# Substitutions in a minibinder against a putative cyanobacterial transcriptional regulator

The target is a putative transcriptional regulator from Cyanobacteriota, possibly just one domain of it.

Target sequence: MGSSSRITAGVKKTLSLKQPQVGYLIRELRQLAGLTQEQFALRLGVAYATINRWENARVQPSSLALQQIRAVIDELGESPSPQLREGSRNLLLSYLEIQD

Starting binder: SRRERQRRIIREFRRLKDRSLRQIRNYYRRARAGENPSRYRRKALSLARRTLRRLSRMIDDPALTEEQREEMRSLASSFVDEVLEIMA

Backbone model:
Amino acid sequence: MGSSSRITAGVKKTLSLKQPQVGYLIRELRQLAGLTQEQFALRLGVAYATINRWENARVQPSSLALQQIRAVIDELGESPSPQLREGSRNLLLSYLEIQD
Amino acid sequence: SRRERQRRIIREFRRLKDRSLRQIRNYYRRARAGENPSRYRRKALSLARRTLRRLSRMIDDPALTEEQREEMRSLASSFVDEVLEIMA
């Protein structure tokens, strides 16, 4: 237990994206994972209608929901699949906001 | 020739990557040196995003072989990792 993950230390800042950008992120993340909206909803433990509304910019996700979405990105960043690791890190770079 | 085009694309790709990393590090150095407005952090992030989009487009050039594309994807992945580390 001595090694620090350089990425996790600097990227603990929350996602604070607003619509429509957060909807784009959610759709791209789901598509990276190869999941339908229904499958993604099941994975997150939310209703299908919730994913649909988020992706279509009808509802702003709560801060708790944004934490769940961030956790999925982080999980894929540790995937044994190079495609998922690289894709999730590209998404993180594309959408992460660093707040002072 | 196709071979000459391939070499030029790869050279330009590496130069863009390296140039962008140097500027991103410079923005963060200025933020740490007491010029600490979120402005420089946002400039670095904006540059990183534009650079990744340009690198991705260059990878798609039809003159490249699949082996060349894979190597360039690895370099683009390394670029993203380095940027995220700088912003840590």

All structures and binding effects here are computed, and would need experiments to confirm them.

## Binder helix 2 and the target's C-terminal tail

The first candidate puts Ser38Arg and Arg42Lys into the starting binder, which serves as the parent, meaning the best design so far. In helix 2, Ser38 only grazes target Asp100, and Arg42 grazes target Ile98. Predicted affinity falls. The candidate cannot be placed reliably on the target, so neither substitution can be singled out.

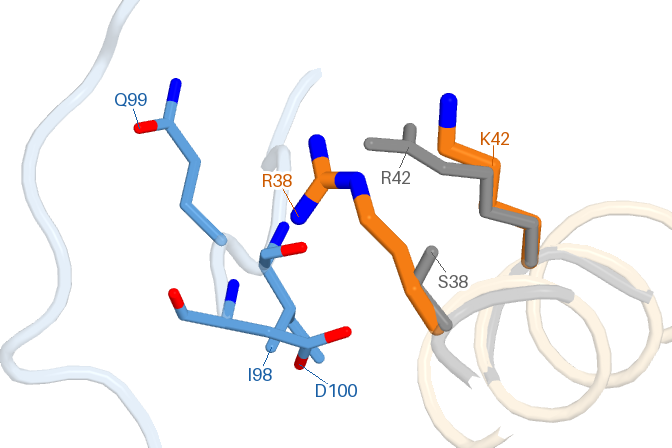
Ser38Arg and Arg42Lys overlaid on the parent's pose near target Ile98, Gln99 and Asp100, with old side chains gray, new ones orange and target residues blue. These views use one predicted model apiece and draw its polar contacts as dashes; the text goes by what most predictions agree on, which may be fewer bonds.

Next come Arg42Met and Leu45Met, in the same helix. Arg42 brushes target Ile98, while Leu45 lightly touches target Leu93 and Leu96. The pair lowers predicted affinity and leaves the binding mode uncertain. Methionine is hydrophobic but flexible, and may gain too little here to offset the cost of holding it still.

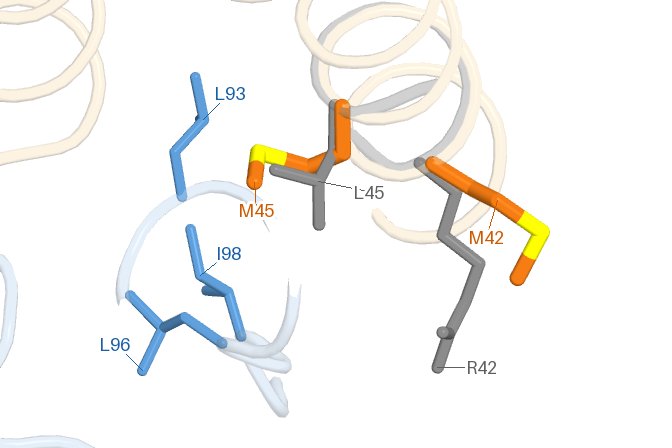
Arg42Met and Leu45Met overlaid on the parent's pose beside target Leu93, Leu96 and Ile98.

Ser38Asn is paired with Val83Glu in helix 3. The serine sits at the edge of target Asp100, and the valine just reaches target Leu93. Predicted affinity drops, and no dependable complex emerges. A carboxylate beside a leucine is a plausible liability, though the asparagine could also contribute.

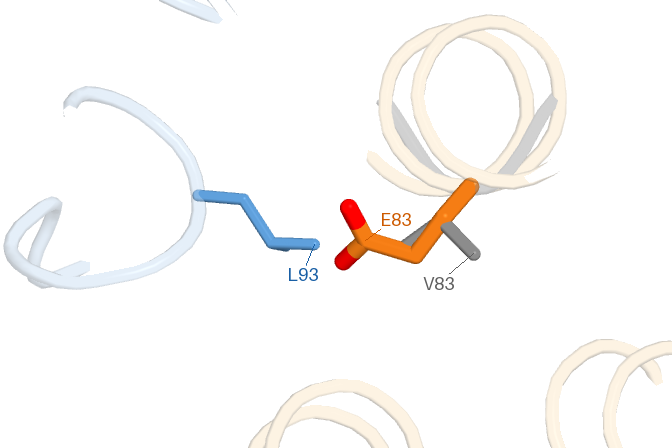
Val83Glu overlaid on the parent's pose next to target Leu93.

Another candidate combines Arg41Ala with Arg42Lys. Binder Arg41 forms a salt bridge with target Asp100, whereas Arg42 has only its slight contact with target Ile98. Predicted affinity rises sharply, and this becomes the parent. The binder shifts so that Ala41 and Lys42 both rest against Ile98, with Lys42 taking over the bridge to Asp100. Removing a long side chain may let the tail lie closer to helix 2, but this comparison cannot divide the credit.

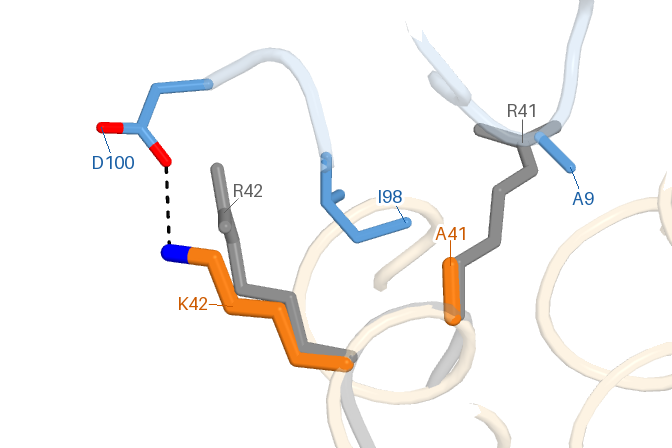
Arg41Ala and Arg42Lys near target Ala9, Ile98 and Asp100, with the old binder overlaid on the new pose.

Ala41Lys puts a long, positive side chain where the alanine meets target Ile98. The result is a steep fall in predicted affinity. In a shifted pose, Lys41 touches Ile98, hydrogen bonds to the backbone of target Gln99 and pairs with target Asp100, but binder Lys42 loses its hold on Ile98 and Asp100. This suggests that a small residue at 41 allows a better overall fit, even though a long one makes attractive contacts of its own.

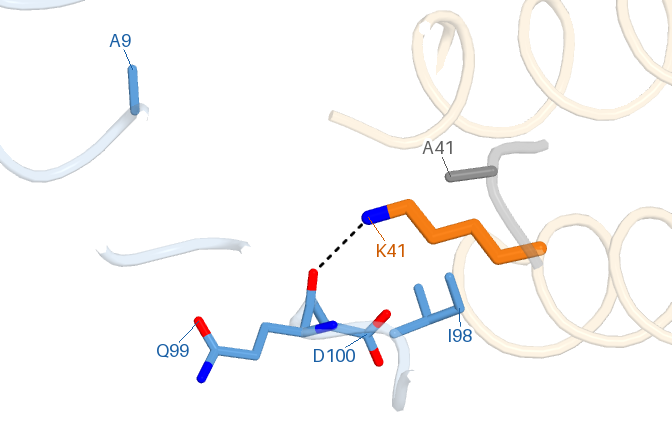
Ala41Lys with target Ala9, Ile98, Gln99 and Asp100.

## Helices 2 and 3 around target Leu93

Leu75Ile changes a helix 3 residue that has no consistent contact with the target. Predicted affinity falls a long way. The isoleucine makes no steady contact either, yet the pose moves and binder Arg49 stops lying against target Ser94. The effect is presumably indirect, perhaps because a β-branched side chain disturbs the binder's own helices.

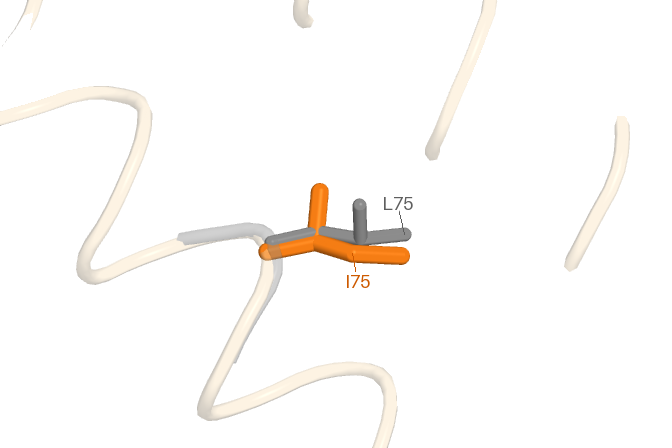
Leu75Ile, with the old binder overlaid on the new pose and no target residue close enough to draw.

Arg49Asn replaces a helix 2 arginine that lies against target Ser94 and hydrogen bonds to the backbone of target Leu93, Ser94 and Leu96. The fall in predicted affinity is large, and the model finds no convincing placement. Arginine suits the exposed backbone carbonyls where a helix ends, and asparagine probably lacks the reach and charge to stand in.

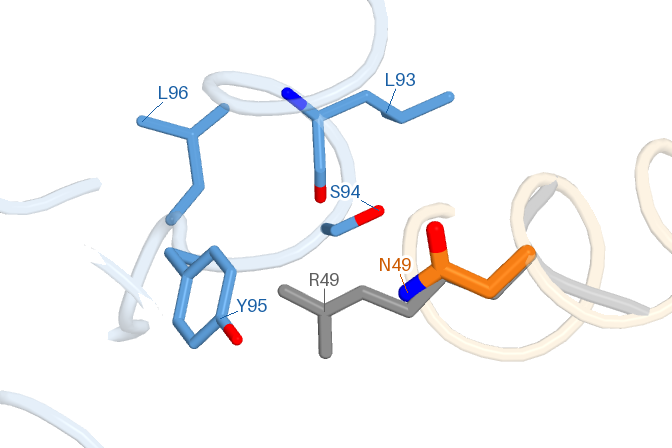
Arg49Asn overlaid on the parent's pose beside target Leu93, Ser94, Tyr95 and Leu96.

Ala48Trp and Leu84Ile arrive together. Ala48 in helix 2 skims target Leu93, and Leu84 in helix 3 nestles against target Arg89, Leu92 and Leu93. Predicted affinity falls heavily, with no trustworthy pose. Tryptophan may crowd the site, or isoleucine may branch too early to fill it, and the two effects cannot be separated.

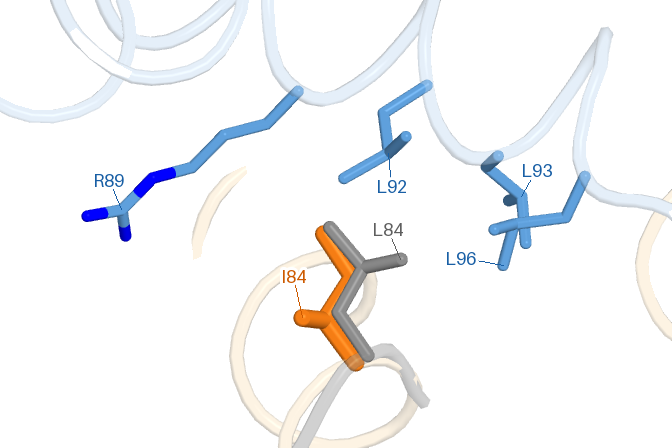
Leu84Ile overlaid on the parent's pose among target Arg89, Leu92, Leu93 and Leu96.

## The target's N-terminal loop

In helix 1, Tyr28Arg removes a ring that rests on target Ala9. This brings predicted affinity down sharply, and the binder's position becomes uncertain. A flat aromatic face probably supports this loop better than a flexible, charged chain.

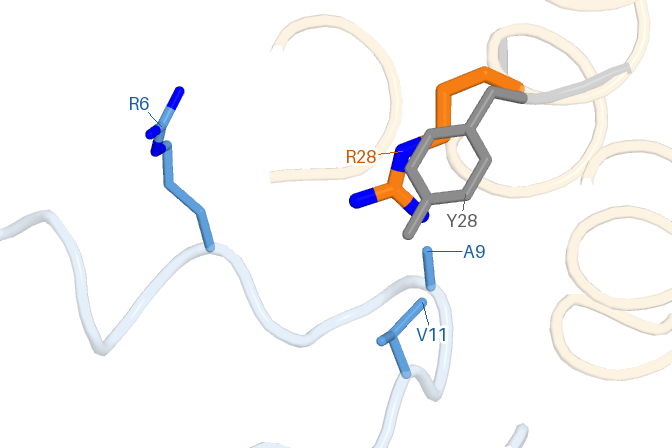
Tyr28Arg overlaid on the parent's pose near target Arg6, Ala9 and Val11.

Pro37Leu alters a residue at the start of helix 2 that is in marginal contact with target Ala9. Predicted affinity falls. Leu37 reaches target Val11, and binder Ser38 gains a hydrogen bond to target Asp100, so the contacts do not explain the loss. Proline often suits the first turn of a helix, and its rigidity may be missed.

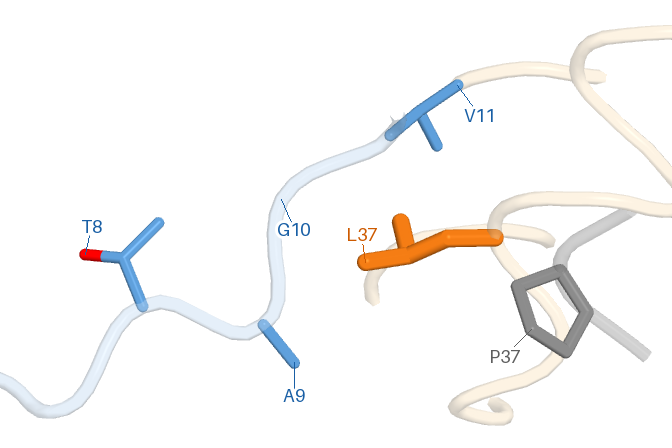
Pro37Leu beside target Thr8, Ala9, Gly10 and Val11.

## Along the target's last helix and tail

Val80Pro changes a helix 3 residue seated against target Arg89 and Leu93. Predicted affinity plunges. Pro80 only skims those residues and target Asn90, although binder Val83 now settles against Leu93. Proline in mid-helix removes a backbone hydrogen bond, so distortion probably adds to the looser packing.

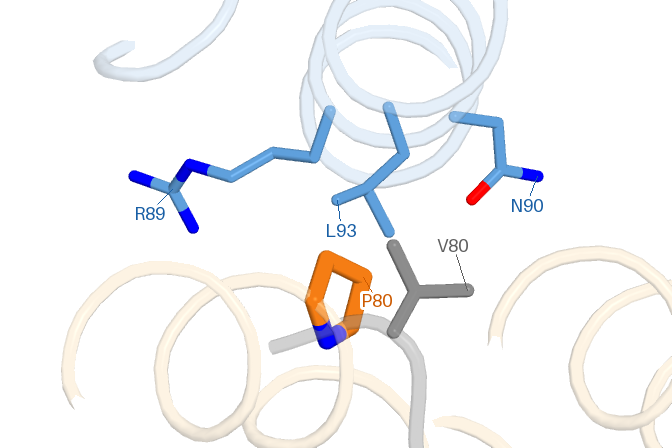
Val80Pro facing target Arg89, Asn90 and Leu93.

Arg49Tyr offers an aromatic ring in place of the arginine that bonds to the backbone of target Leu93, Ser94 and Leu96. Predicted affinity is far lower, and no reliable arrangement is found. Since asparagine fares similarly, the site seems to need the guanidinium group's spread of hydrogen bond donors, which size or polarity alone cannot supply.

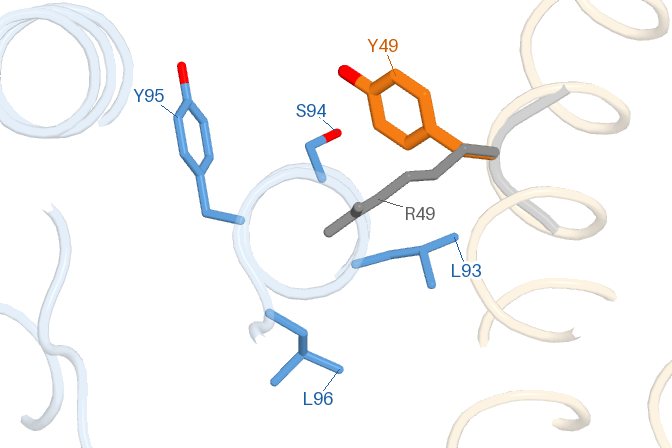
Arg49Tyr overlaid on the parent's pose near target Leu93, Ser94, Tyr95 and Leu96.

Leu45Phe enlarges the helix 2 side chain lying against target Leu96 and Ile98. A large drop in predicted affinity follows. Phe45 keeps those partners and adds target Lys13 and Leu93, while binder Ser38 hydrogen bonds to target Asp100. The contacts alone do not account for the drop. Leucine's shape may simply fit best, which is also consistent with the earlier methionine candidate.

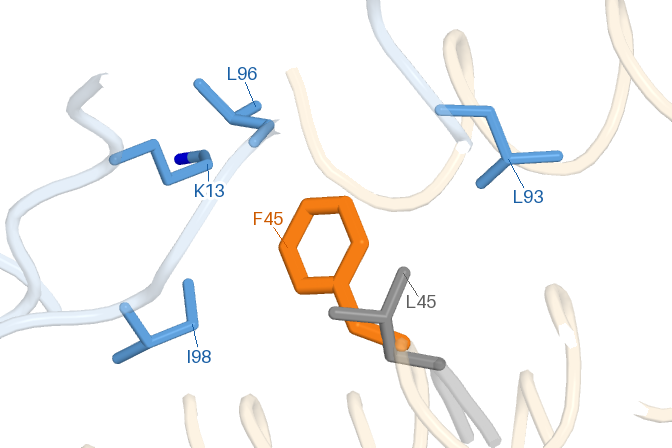
Leu45Phe among target Lys13, Leu93, Leu96 and Ile98.

Ser77Gly and Met87Leu both lie in helix 3. Ser77 sits against target Glu86, and Met87 brushes target Val11 and Lys13. Together they reduce predicted affinity. Gly77 has no lasting target contact, while Leu87 makes a backbone hydrogen bond to Lys13. Glycine's missing side chain and poor helix propensity are a possible cause, but neither substitution is tested alone.

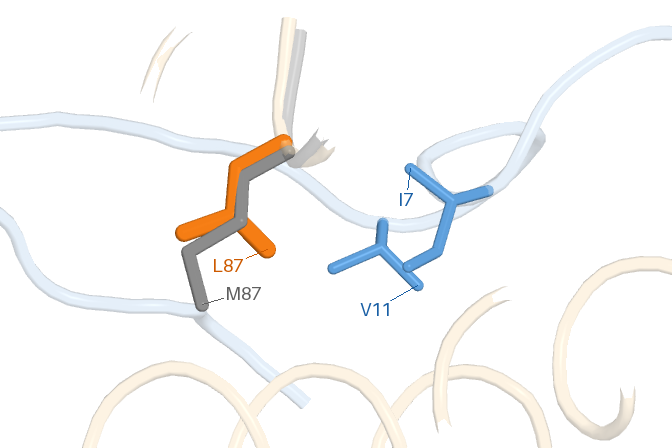
Met87Leu near target Ile7 and Val11.

Val80Ser comes with Met87Tyr, replacing the valine against target Arg89 and Leu93 and the methionine at the fringe of target Val11 and Lys13. Predicted affinity falls substantially. The pose shifts, with Ser80 touching Leu93 and hydrogen bonding to target Asn90, and Tyr87 meeting target Ile98. Binder Leu52 and Val83 pick up Asn90 and Leu93 respectively, but binder Ala41 leaves Ile98 and Leu84 leaves Arg89. Either substitution could drive this rearrangement, which apparently costs more than it gains.

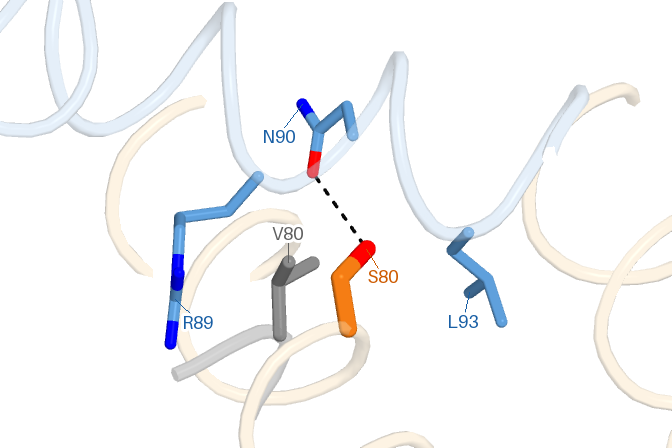
Val80Ser with target Arg89, Asn90 and Leu93.

Leu84Trp is a single substitution at the binder leucine cradled by target Arg89, Leu92 and Leu93. Predicted affinity tumbles, and the complex cannot be modelled with confidence. The indole is probably too bulky. Taken with the isoleucine candidate, this suggests a site that is particular about shape as well as hydrophobicity.

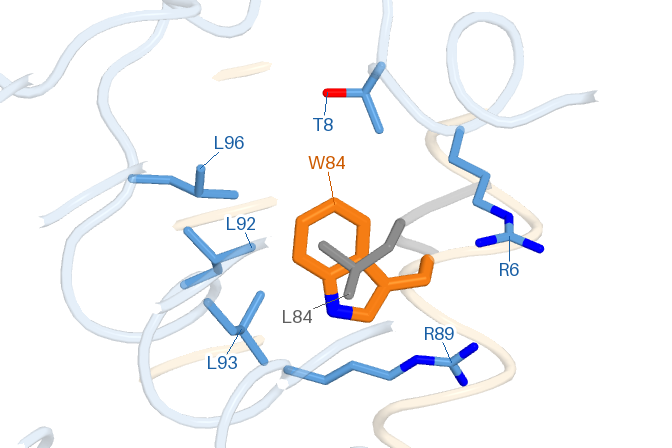
Leu84Trp surrounded by target Arg6, Thr8, Arg89, Leu92, Leu93 and Leu96.

## The two ends of the target chain

Arg32Asp reverses the charge of a helix 1 residue that lightly contacts target Thr8 and Ala9. Predicted affinity falls steeply. Asp32 makes no persistent target contact, and the pose changes. Such a small lost contact hardly explains the result, so aspartate's weak helix propensity or the altered charge may be involved.

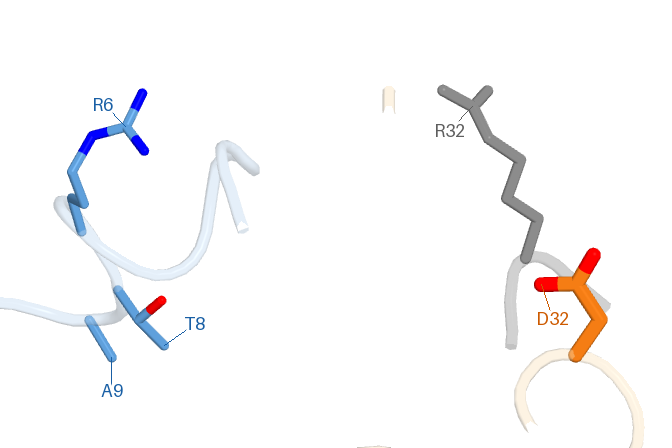
Arg32Asp near target Arg6, Thr8 and Ala9.

Lys42Phe replaces the binder lysine that lies along target Ile98 and forms a salt bridge with target Asp100. The candidate shows a large fall in predicted affinity and has no well-defined pose. Considering the earlier methionine too, a purely hydrophobic side chain seems ill suited to this spot near the acidic end of the target.

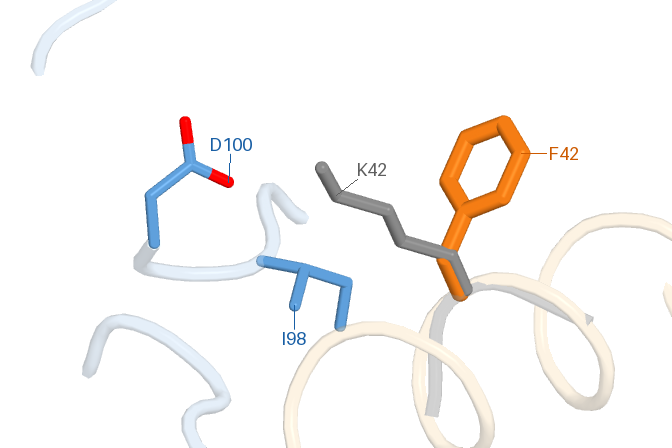
Lys42Phe overlaid on the parent's pose beside target Ile98 and Asp100.

Ser38Arg is now tried alone, where the serine makes only glancing contact with target Ile98, Gln99 and Asp100. Predicted affinity rises, and the substitution is kept. Arg38 lies against Ile98, and binder Tyr28 gains a hydrogen bond to the backbone of target Val11, although Lys42 loses its bridge to Asp100. The arginine's long aliphatic stem probably covers Ile98 better than serine can. The first candidate also had Arg38 and Lys42 and differs only in retaining Arg41, so Ala41 appears to be what makes this combination work.

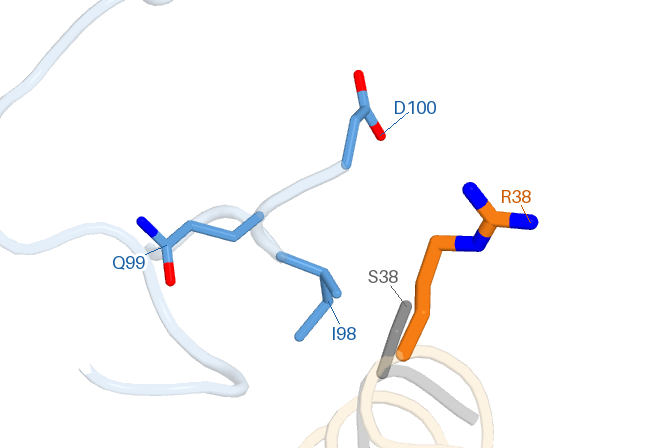
Ser38Arg with target Ile98, Gln99 and Asp100.

## What this target wants from a binder

The best design carries Ser38Arg, Arg41Ala and Arg42Lys. Its predicted affinity is far above that of the starting binder, and its interface is modelled with confidence.

Final binder: SRRERQRRIIREFRRLKDRSLRQIRNYYRRARAGENPRRYAKKALSLARRTLRRLSRMIDDPALTEEQREEMRSLASSFVDEVLEIMA

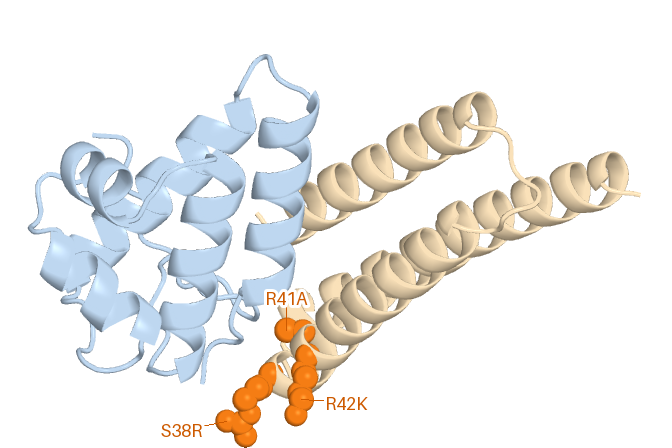
The whole final complex, with the target pale blue, the binder pale orange and side chains that differ from the start as orange spheres.

On helix 2, the predictions favor Arg49 for bonding to the target backbone at Leu93, Ser94 and Leu96, and leucine at 45 against target Leu96 and Ile98. They also favor a small residue at 41, against target Gly10 and Ile98, flanked by long, positive side chains at 38 and 42. A salt bridge to target Asp100 appears dispensable.

On helix 3, the preference is for medium-sized aliphatic residues, with Val80 and Leu84 covering the area around target Arg89 and Leu93. Binder Ser77 meets target Glu86, and Asp81 pairs with Arg89, though that aspartate is never varied. The target's N-terminal loop is held by the aromatic Tyr28 at Ala9 through Val11, and by backbone hydrogen bonds from binder Met87 and Ala88 to target Lys13.

The predictions argue against larger aromatic residues at binder positions 42, 45 and 84, a long side chain at 41, replacing Arg49, and proline within helix 3. They also favor leaving Arg32, Pro37 and Leu75 in place despite their slight or absent target contact. Extra contacts are a poor guide here, since several candidates gain them while predicted affinity falls.